# Reading side-chain swaps in an antibody against VapC

Our target is ribonuclease VapC from Janthinobacterium: MGAYLVDTDVIVAARKGSAAPAGVVAFFEQIAPEDRYVPVQVIAELRAGIQPSWRREAALDALALEGWLEAVLAEYAPRLLEFDLDCALVCARLQGRGTMLSVDRQIAAMGIAYGLTVVSGRLDSFAAQGLRLENPFK

Our starting binder is an antibody Fv: VH: QVQLVQSGAEVKKPGASVKVSCKASGYTFTSHAIHWVRQAPGQGLEWMGYINPKNGETKYNEKFRGKATMTSDTSASTAYMELSSLRSDDTAVYYCARRLLNWSGLAYWGQGTTVTVSS VL: DIVMTQSPSTLSASVGDRVTITCKASQDVWFNVAWYQQKPGKAPKLLISDTYFLASGVPSRFSGSGSGTEFTLTISSLQPDDFATYFCQQAWEDPRTFGQGTKLEIK

The two are predicted to dock like this:
């Protein structure tokens, strides 16, 4: 059983526990916590999605979302992966010369560099030679 | 059980004003904003804005700024929306609505108040 | 303002069919999209919030997917009660905006 690099949409979909999409529930039930990794870019996307300044209409929502993000960080703290030099060199090969570095390309490069399967509902965004992909939303 | 009950239908002449009420029950009135949504006959839904009853803060869709005034009465657990200088194109059903906690969707809706502006 | 564009505008289908309605946002709205069902003379009913999550009492034949700028509502096996108009809505930024609606007609 291999290890996985989990994309933003999977973490967001899992937020509601058993009310999450069935394939997402099954993924988290079948794959041990120590086999699930999160790229730091996902944390940035989650933080950005919790925009407390324009959501002030319901302060309890803001507090609950901050608490949820803290729980995600606590769960994944030992398995939070950074974009290092090896990842950058892999990323350069994927994009070739002159292409813009995207967050999705960085995550794909991390999947290759760390030998991880990327789990996402957006498989086309991560398509690259030598990268394994799984879609739990299907 | 969360419930939003709106005032009854109104028929008005151009230039008049109307004040629609939305009485909330089944939750702490100050814990959530009350949103207002309009639907002209045969048309889609338009978000008009909200009022936060805790502090009186309002946010208006710019399209309705100056047309709509949103207020609330915490002691009566009631939100109000006043439409001024009514025109025939203000004819619509006006809904109040509230979100679920931690969800962006409007889960609770009033039954709607039909405002008809006729010359 | 963020424009939410639904397709199709009108959809005819038979009981038992799988139906898909799409909604495209003019800019990234993260996962802050809701879907509503509305029958004539009634208030809208929340079906799905935050792209994925079924509202209480909504049948499991309804599902949602998407992220960013593209979102779908799927009815896996159409029932007679599903004849209605469907709206998507973004709640990422103010003004909150709705799609123009999709009228689902049962053949």
């Amino acid at each position: 059983m291999g290890a996985y690099l989990v994309d933003t949409d999977v973490i967001v979909a899992a937020r509601k526990g058993s009310a999450a999409p069935a394939g997402v529930v099954a993924f988290f039930e079948q794959i041990a916590p120590e086999d699930r990794y999160v790229p730091v870019q996902v944390i940035a996307e989650l933080r950005a999605g919790i925009q407390p300044s324009w959501r002030r209409e319901a302060a309890l929502d803001a507090l609950a979302l901050e608490g949820w993000l803290e729980a995600v960080l606590a769960e994944y703290a030992p398995r939070l992966l950074e974009f290092d030099l090896d990842c950058a060199l892999v990323c350069a090969r994927l994009q070739g010369r002159g292409t813009m570095l995207s967050v999705d390309r960085q995550i794909a490069a991390m999947g290759i560099a760390y030998g991880l399967t990327v789990v996402s509902g957006r498989l086309d965004s991560f398509a690259a030679q030598g990268l394994r992909l799984e879609n739990p939303f299907k | 059980q969360v419930q939003l009950v709106q005032s009854g239908a109104e028929v008005k002449k151009p230039g008049a004003s109307v004040k629609v009420s939305c009485k909330a029950s089944g939750y702490t009135f100050t814990s959530h904003a009350i949103h207002w949504v309009r639907q002209a006959p045969g048309q889609g839904l338009e978000w008009m804005g909200y009022i936060n009853p805790k502090n009186g803060e309002t946010k208006y869709n710019e399209k309705f700024r100056g047309k709509a005034t949103m207020t609330s009465d915490t002691s009566a657990s009631t939100a109000y929306m006043e439409l001024s200088s009514l025109r025939s194109d203000d004819t619509a059903v006006y809904y109040c609505a509230r979100r679920l906690l931690n969800w962006s969707g409007l889960a609770y809706w009033g039954q709607g108040t039909t405002v008809t502006v006729s010359s | 303002d963020i424009v939410m564009t639904q397709s199709p505008s009108t959809l005819s289908a038979s009981v038992g069919d799988r139906v898909t309605i799409t909604c495209k946002a003019s800019q990234d709205v993260w996962f802050n999209v809701a879907w509503y069902q509305q029958k004539p003379g009634k208030a809208p009913k929340l079906l799905i919030s935050d792209t994925y999550f079924l509202a209480s009492g909504v049948p499991s034949r309804f599902s949602g997917s998407g992220s960013g700028t593209e979102f779908t509502l799927t009815i896996s096996s159409l029932q007679p009660d599903d004849f209605a108009t469907y709206f998507c809505q973004q709640a990422w930024e103010d003004p909150r905006t709705f799609g123009q609606g999709t009228k689902l007609e049962i053949k």

Whenever I call binding better or worse, I am relying on computed structures and outcomes, with no experiment behind them. Numbering runs sequentially along each chain, without an antibody scheme, and residues with no chain label belong to the target.

The site is mostly helical. On one side, target Glu57 sits among heavy-chain Ala33, His35, Tyr50 and Arg99 and light-chain Arg96. On the other, light-chain aromatic rings cover a patch around target Val12, Ala13 and Gly49, near the positively charged Arg15 and Lys16. Each trial modifies the best design so far, the incumbent, and is compared with it.

## Trial 1: light-chain F53T

We begin in CDR-L2, where light-chain Phe53 rests against Ala13 and Lys16. The swap trades its ring for a small, polar threonine.

The way I see it, F53T is a predicted gain for binding, and it becomes the incumbent. The threonine touches Lys16 and Ala19, light-chain Asp50 gains a salt bridge to Lys16, and heavy-chain Leu101 picks up Asp61. In this background, the smaller side chain may let the lysine reach its acidic partner.

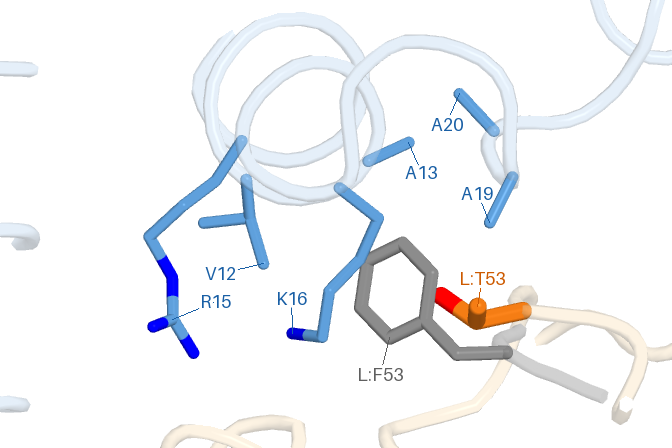
Light-chain F53T near Ala13, Lys16 and Ala19, with the old side chain gray, the new one orange and target residues blue. Dashes in these pictures mark polar contacts in a single prediction; the description keeps to bonds found in a majority of the models.

## Trial 2: heavy-chain N102Y + light-chain T53D

Heavy-chain Asn102, in CDR-H3, makes backbone hydrogen bonds with Arg15, Lys16 and Asp61, while light-chain Thr53 touches Lys16 and Ala19. One gains a ring, the other a negative charge.

Predicted binding after these swaps: sharply reduced. The incumbent stays. The variant has no reliable placement on the target, so I cannot separate bulk from charge.

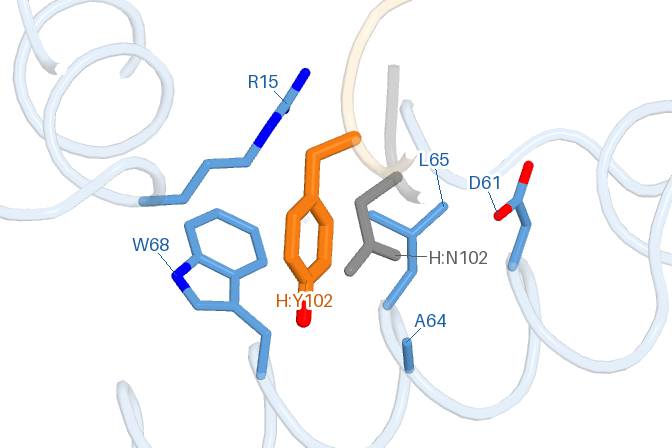
Heavy-chain N102Y near Arg15, Asp61, Ala64 and Leu65.

## Trial 3: light-chain D50G

Light-chain Asp50, in CDR-L2, lies against Lys16 and forms a salt bridge with it. Glycine removes the side chain altogether.

Modelled affinity following D50G turns out far lower, and we drop the swap. No dependable bound structure emerges. Losing the charge pair is a plausible cause, though glycine may also loosen the loop.

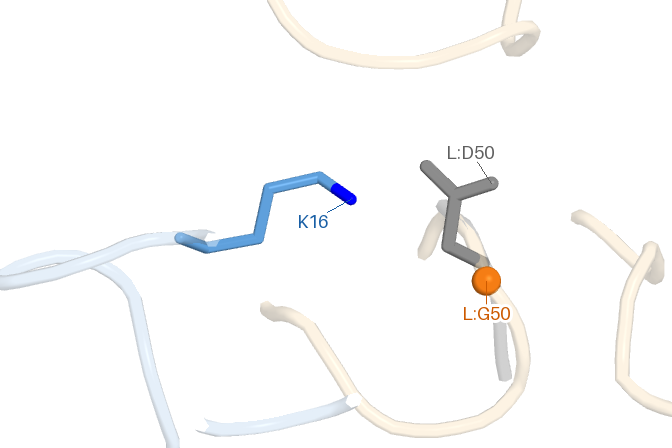
Light-chain D50G beside Lys16, with the variant laid onto the earlier design's pose.

## Trial 4: heavy-chain Y50F + light-chain R96I

Heavy-chain Tyr50, in CDR-H2, leans on Glu57, and light-chain Arg96, in CDR-L3, pairs with that same carboxylate. These swaps remove a hydroxyl and a positive charge.

Looking at the pair, the predicted call is greatly reduced binding, so neither is kept. The complex is too uncertain to read. I suspect Glu57 is left short of polar partners, but either swap could be responsible.

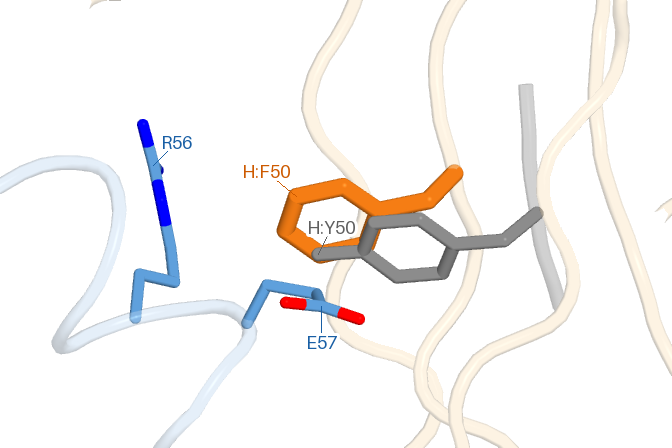
Heavy-chain Y50F beside Arg56 and Glu57.

## Trial 5: light-chain D50S + L54H

Light-chain Asp50, the partner of Lys16, becomes serine. Light-chain Leu54, which only grazes Ala19, becomes histidine.

Set against the incumbent, this variant is predicted to bind far worse, and we leave it behind. It finds no convincing position on the target. As with glycine, the missing negative charge may matter, although the histidine complicates that reading.

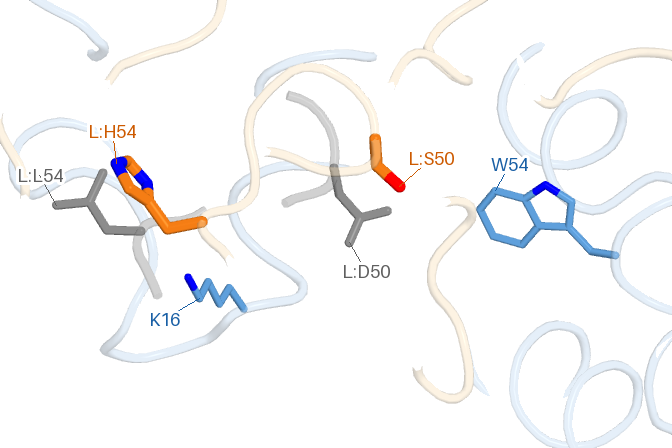
Light-chain D50S + L54H with target Lys16 and Trp54.

## Trial 6: light-chain T53M

Light-chain Thr53, against Lys16 and Ala19, becomes a longer, flexible methionine.

To summarize T53M, expected binding heads steeply downward, and threonine stays. There are no trustworthy contacts to explain this. Perhaps methionine offers neither threonine's compactness nor phenylalanine's flat packing face.

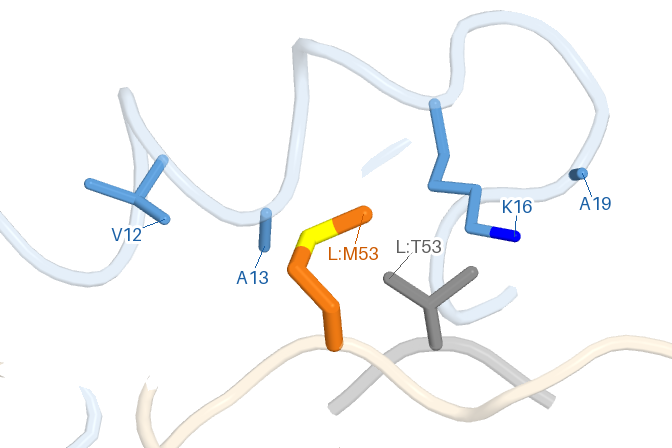
Light-chain T53M near Val12, Ala13, Lys16 and Ala19.

## Trial 7: heavy-chain L101R

Heavy-chain Leu101, in CDR-H3, nestles against Leu60 and Asp61. Arginine brings length and a positive charge.

As I read the prediction, L101R is a large loss for binding, and the incumbent holds. No clear binding mode appears. Even with Asp61 nearby, a long, charged side chain may be hard to accommodate against Leu60.

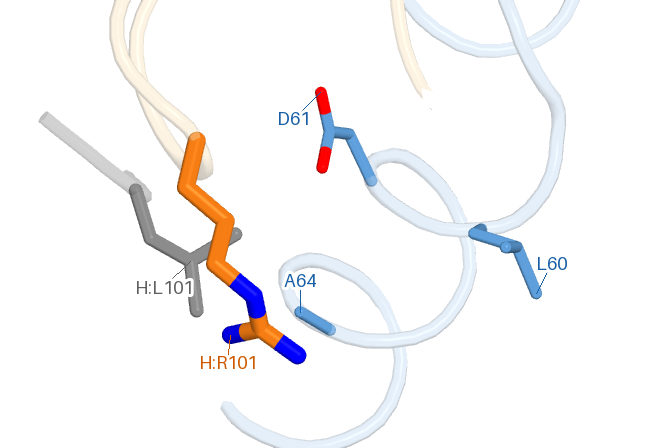
Heavy-chain L101R near Leu60, Asp61 and Ala64.

## Trial 8: heavy-chain W103E + light-chain N32D

Heavy-chain Trp103, in CDR-H3, lies against Lys16, and light-chain Asn32, in CDR-L1, just brushes target Trp54. Both become acidic.

Computed binding after these swaps: improved. Both go into the new incumbent. The aspartate forms a salt bridge with Arg56, while the glutamate makes only glancing contact with Lys16. Added negative charge probably suits these basic residues, but I cannot credit either swap alone.

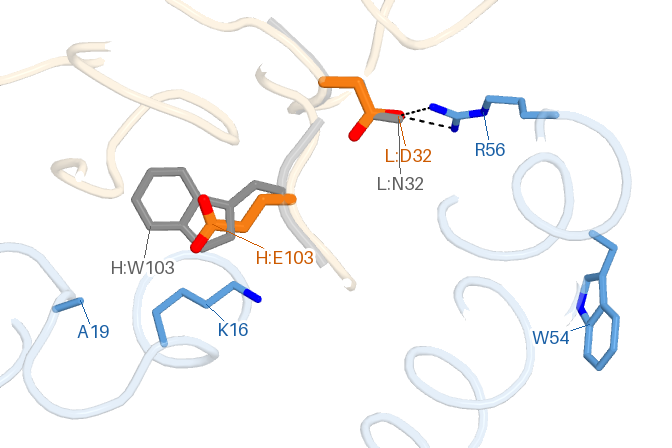
Heavy-chain W103E + light-chain N32D with target Lys16, Ala19, Trp54 and Arg56.

## Trial 9: light-chain T53F

In this incumbent, light-chain Thr53 rests on Lys16 alone. The swap restores the starting phenylalanine.

Predicted affinity following T53F turns out higher, and we carry it forward. The ring spans Ala13, Arg15 and Lys16, and heavy-chain Glu103 gains a salt bridge to Lys16. Notice that the preference from trial 1 has reversed. My inference is that once Lys16 has another acidic partner available, the ring's broader packing pays off.

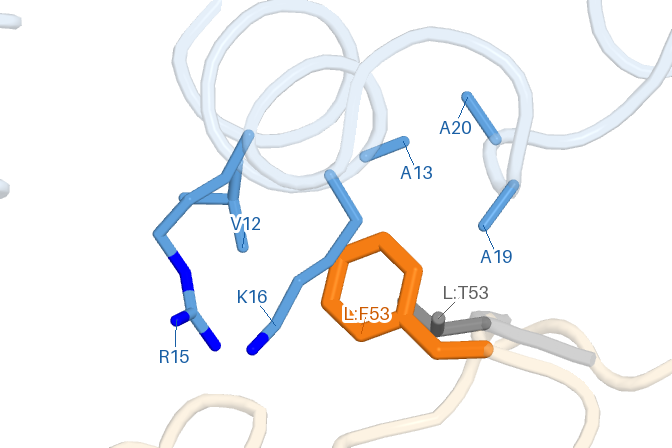
Light-chain T53F near Ala13, Arg15 and Lys16.

## Trial 10: heavy-chain N102Y

Heavy-chain Asn102 now makes backbone hydrogen bonds with Arg15 and Asp61 and touches Leu65. This time tyrosine comes in alone.

Compared with the incumbent, its modelled binding is judged worse, so asparagine stays. The backbone bonds survive, but packing shifts from Leu65 to Asp61 and Ala64. The ring may be too bulky to sit comfortably against this helix.

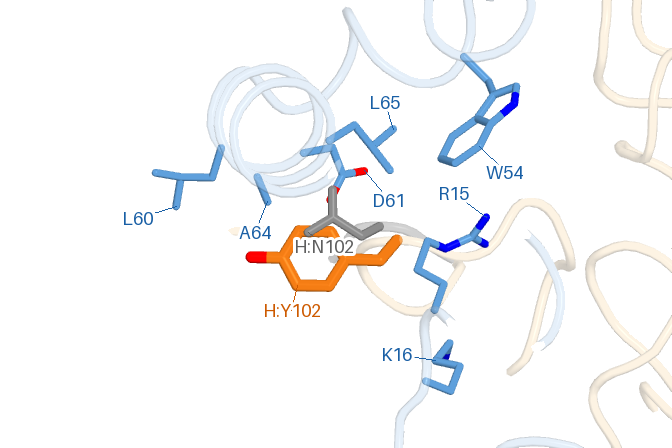
Heavy-chain N102Y among Arg15, Asp61, Ala64 and Leu65.

## Trial 11: light-chain Y52M

Light-chain Tyr52, in CDR-L2, covers Ala13, Pro21 and Phe137. Methionine offers a nonpolar side chain without a ring.

Here the predicted direction for binding is downward, and we keep tyrosine. Methionine reaches Ala13 and Phe137 but misses Pro21, and light-chain Phe53 loses touch with Arg15. A broad ring probably fills this patch better and may support its neighbor.

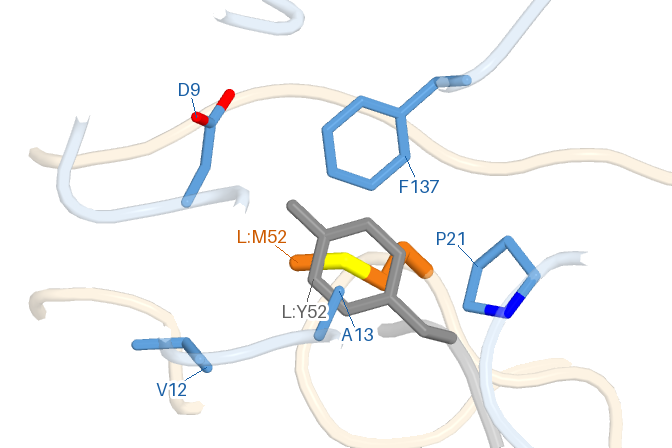
Light-chain Y52M near Ala13, Pro21 and Phe137.

## Trial 12: light-chain D50T + F53M

Light-chain Asp50 now forms its salt bridge with Arg15, and light-chain Phe53 covers Ala13, Arg15 and Lys16. They become threonine and methionine.

The way I see it, this pair is a large predicted loss for binding, and we discard it. Threonine makes no lasting contact, and methionine keeps only Ala13 and Lys16. Both positions let go of Arg15, which may explain the drop, though their shares are unknown.

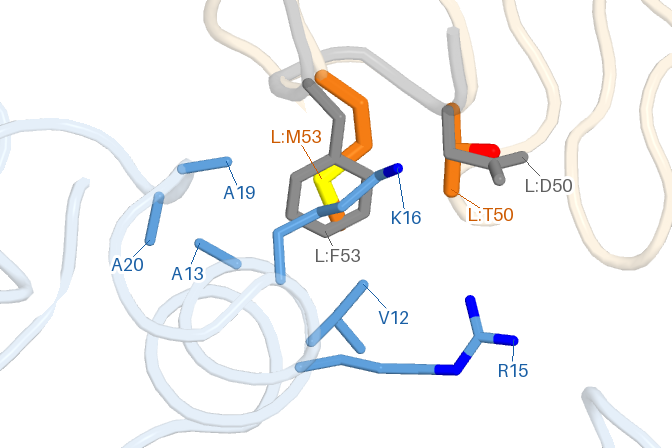
Light-chain D50T + F53M near Ala13, Arg15 and Lys16.

## Trial 13: heavy-chain L101P + N102G

Heavy-chain Leu101 contacts Leu60 and Asp61, while heavy-chain Asn102 touches Leu65 and makes backbone bonds with Arg15 and Asp61. They become proline and glycine.

Expected binding after these swaps: about unchanged. The incumbent remains. Proline only skims Lys16 and Asp61, glycine keeps the backbone bonds, and heavy-chain His35 gains packing against Glu57. This suggests the backbone does much of the work here, with the new contact perhaps offsetting lost packing.

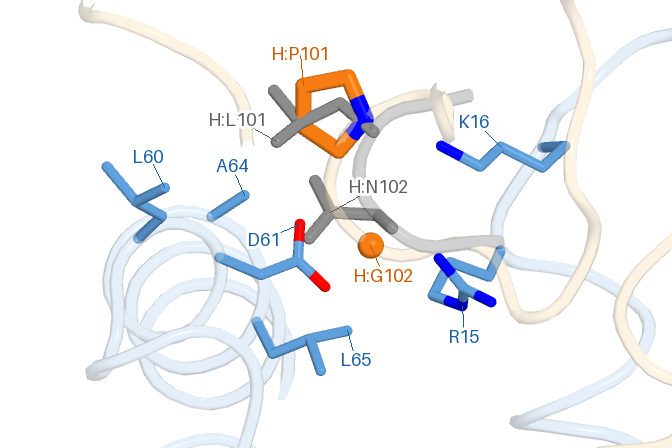
Heavy-chain L101P + N102G near Arg15, Leu60, Asp61 and Leu65.

## Trial 14: heavy-chain N52Y + light-chain R96Y

Heavy-chain Asn52, in CDR-H2, hydrogen-bonds to the backbone of Glu57, whose side chain pairs with light-chain Arg96. Both binder residues become tyrosine.

Computed affinity turns out much the same, so neither swap is adopted. Heavy-chain Tyr52 lies against Glu57 and Ala58. Light-chain Tyr96 hydrogen-bonds to target Ser53 and the backbone of Trp54, and also rests on that tryptophan. These contacts may compensate for the lost bridge to Glu57 and another lost between heavy-chain Arg99 and Asp61.

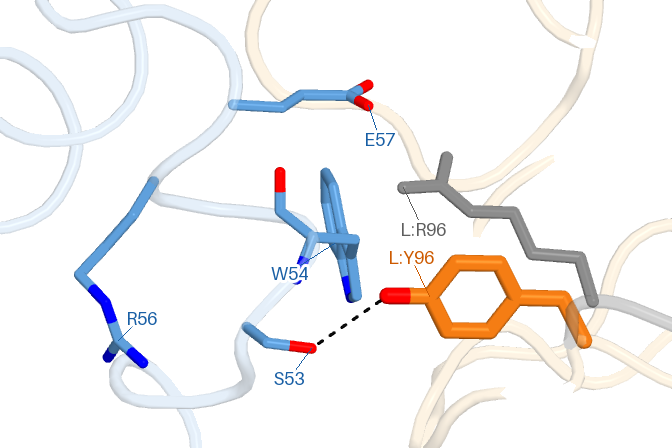
Light-chain R96Y near target Ser53, Trp54, Arg56 and Glu57.

## Trial 15: heavy-chain R99I + light-chain Y52D

Heavy-chain Arg99, in CDR-H3, forms salt bridges with Glu57 and Asp61, and light-chain Tyr52 covers Ala13, Pro21 and Phe137. One loses a charge and the other gains one.

On this pair, the predicted call is much weaker binding, and the incumbent stands. With no credible bound arrangement, I can only infer a cost from removing the salt bridges, from putting charge on a nonpolar patch, or both.

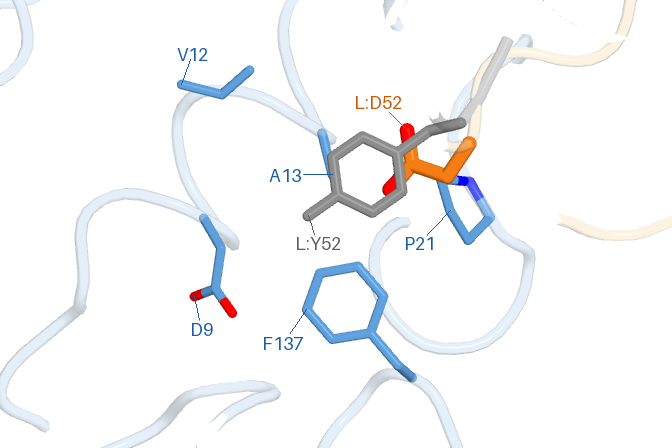
Light-chain Y52D near Ala13, Pro21 and Phe137, with the variant laid onto the earlier design's pose.

## What this target wants from a binder

The best design overall is the incumbent from trial 9: VH: QVQLVQSGAEVKKPGASVKVSCKASGYTFTSHAIHWVRQAPGQGLEWMGYINPKNGETKYNEKFRGKATMTSDTSASTAYMELSSLRSDDTAVYYCARRLLNESGLAYWGQGTTVTVSS VL: DIVMTQSPSTLSASVGDRVTITCKASQDVWFDVAWYQQKPGKAPKLLISDTYFLASGVPSRFSGSGSGTEFTLTISSLQPDDFATYFCQQAWEDPRTFGQGTKLEIK

Because light-chain position 53 returns to phenylalanine, it differs from the start only by heavy-chain W103E + light-chain N32D. Its predicted binding is far better than the start's, with moderate confidence in the modelled interface.

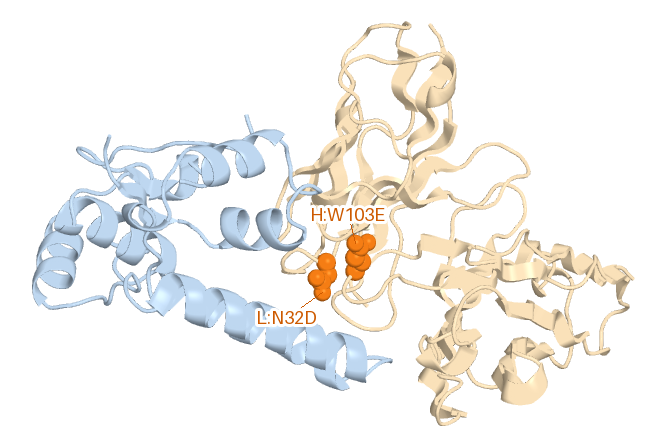
The final complex, with the target pale blue, the binder pale orange and side chains that differ from the start as orange spheres.

The predictions favor matching charges. Acids at light-chain 32 and 50 and heavy-chain 103 meet target Arg56, Arg15 and Lys16, respectively. Heavy-chain Arg99, His35 and Tyr50 surround Glu57 together with light-chain Arg96, although tyrosine is tolerated at that last position when paired with heavy-chain N52Y.

They also favor aromatic cover, with tyrosine at light-chain 52 and, once the new acids are present, phenylalanine at light-chain 53. Light-chain Trp30, Phe31 and Trp92 add packing, but no trial tests them. Heavy-chain 101 and 102 appear to need modest side chains that preserve the backbone hydrogen bonds.

Finally, the predictions argue against removing the acid at light-chain 50, using methionine at light-chain 52 or 53, or putting arginine at heavy-chain 101 or tyrosine at heavy-chain 102. And when nearby charges change, a position is worth testing again, because its preference can reverse.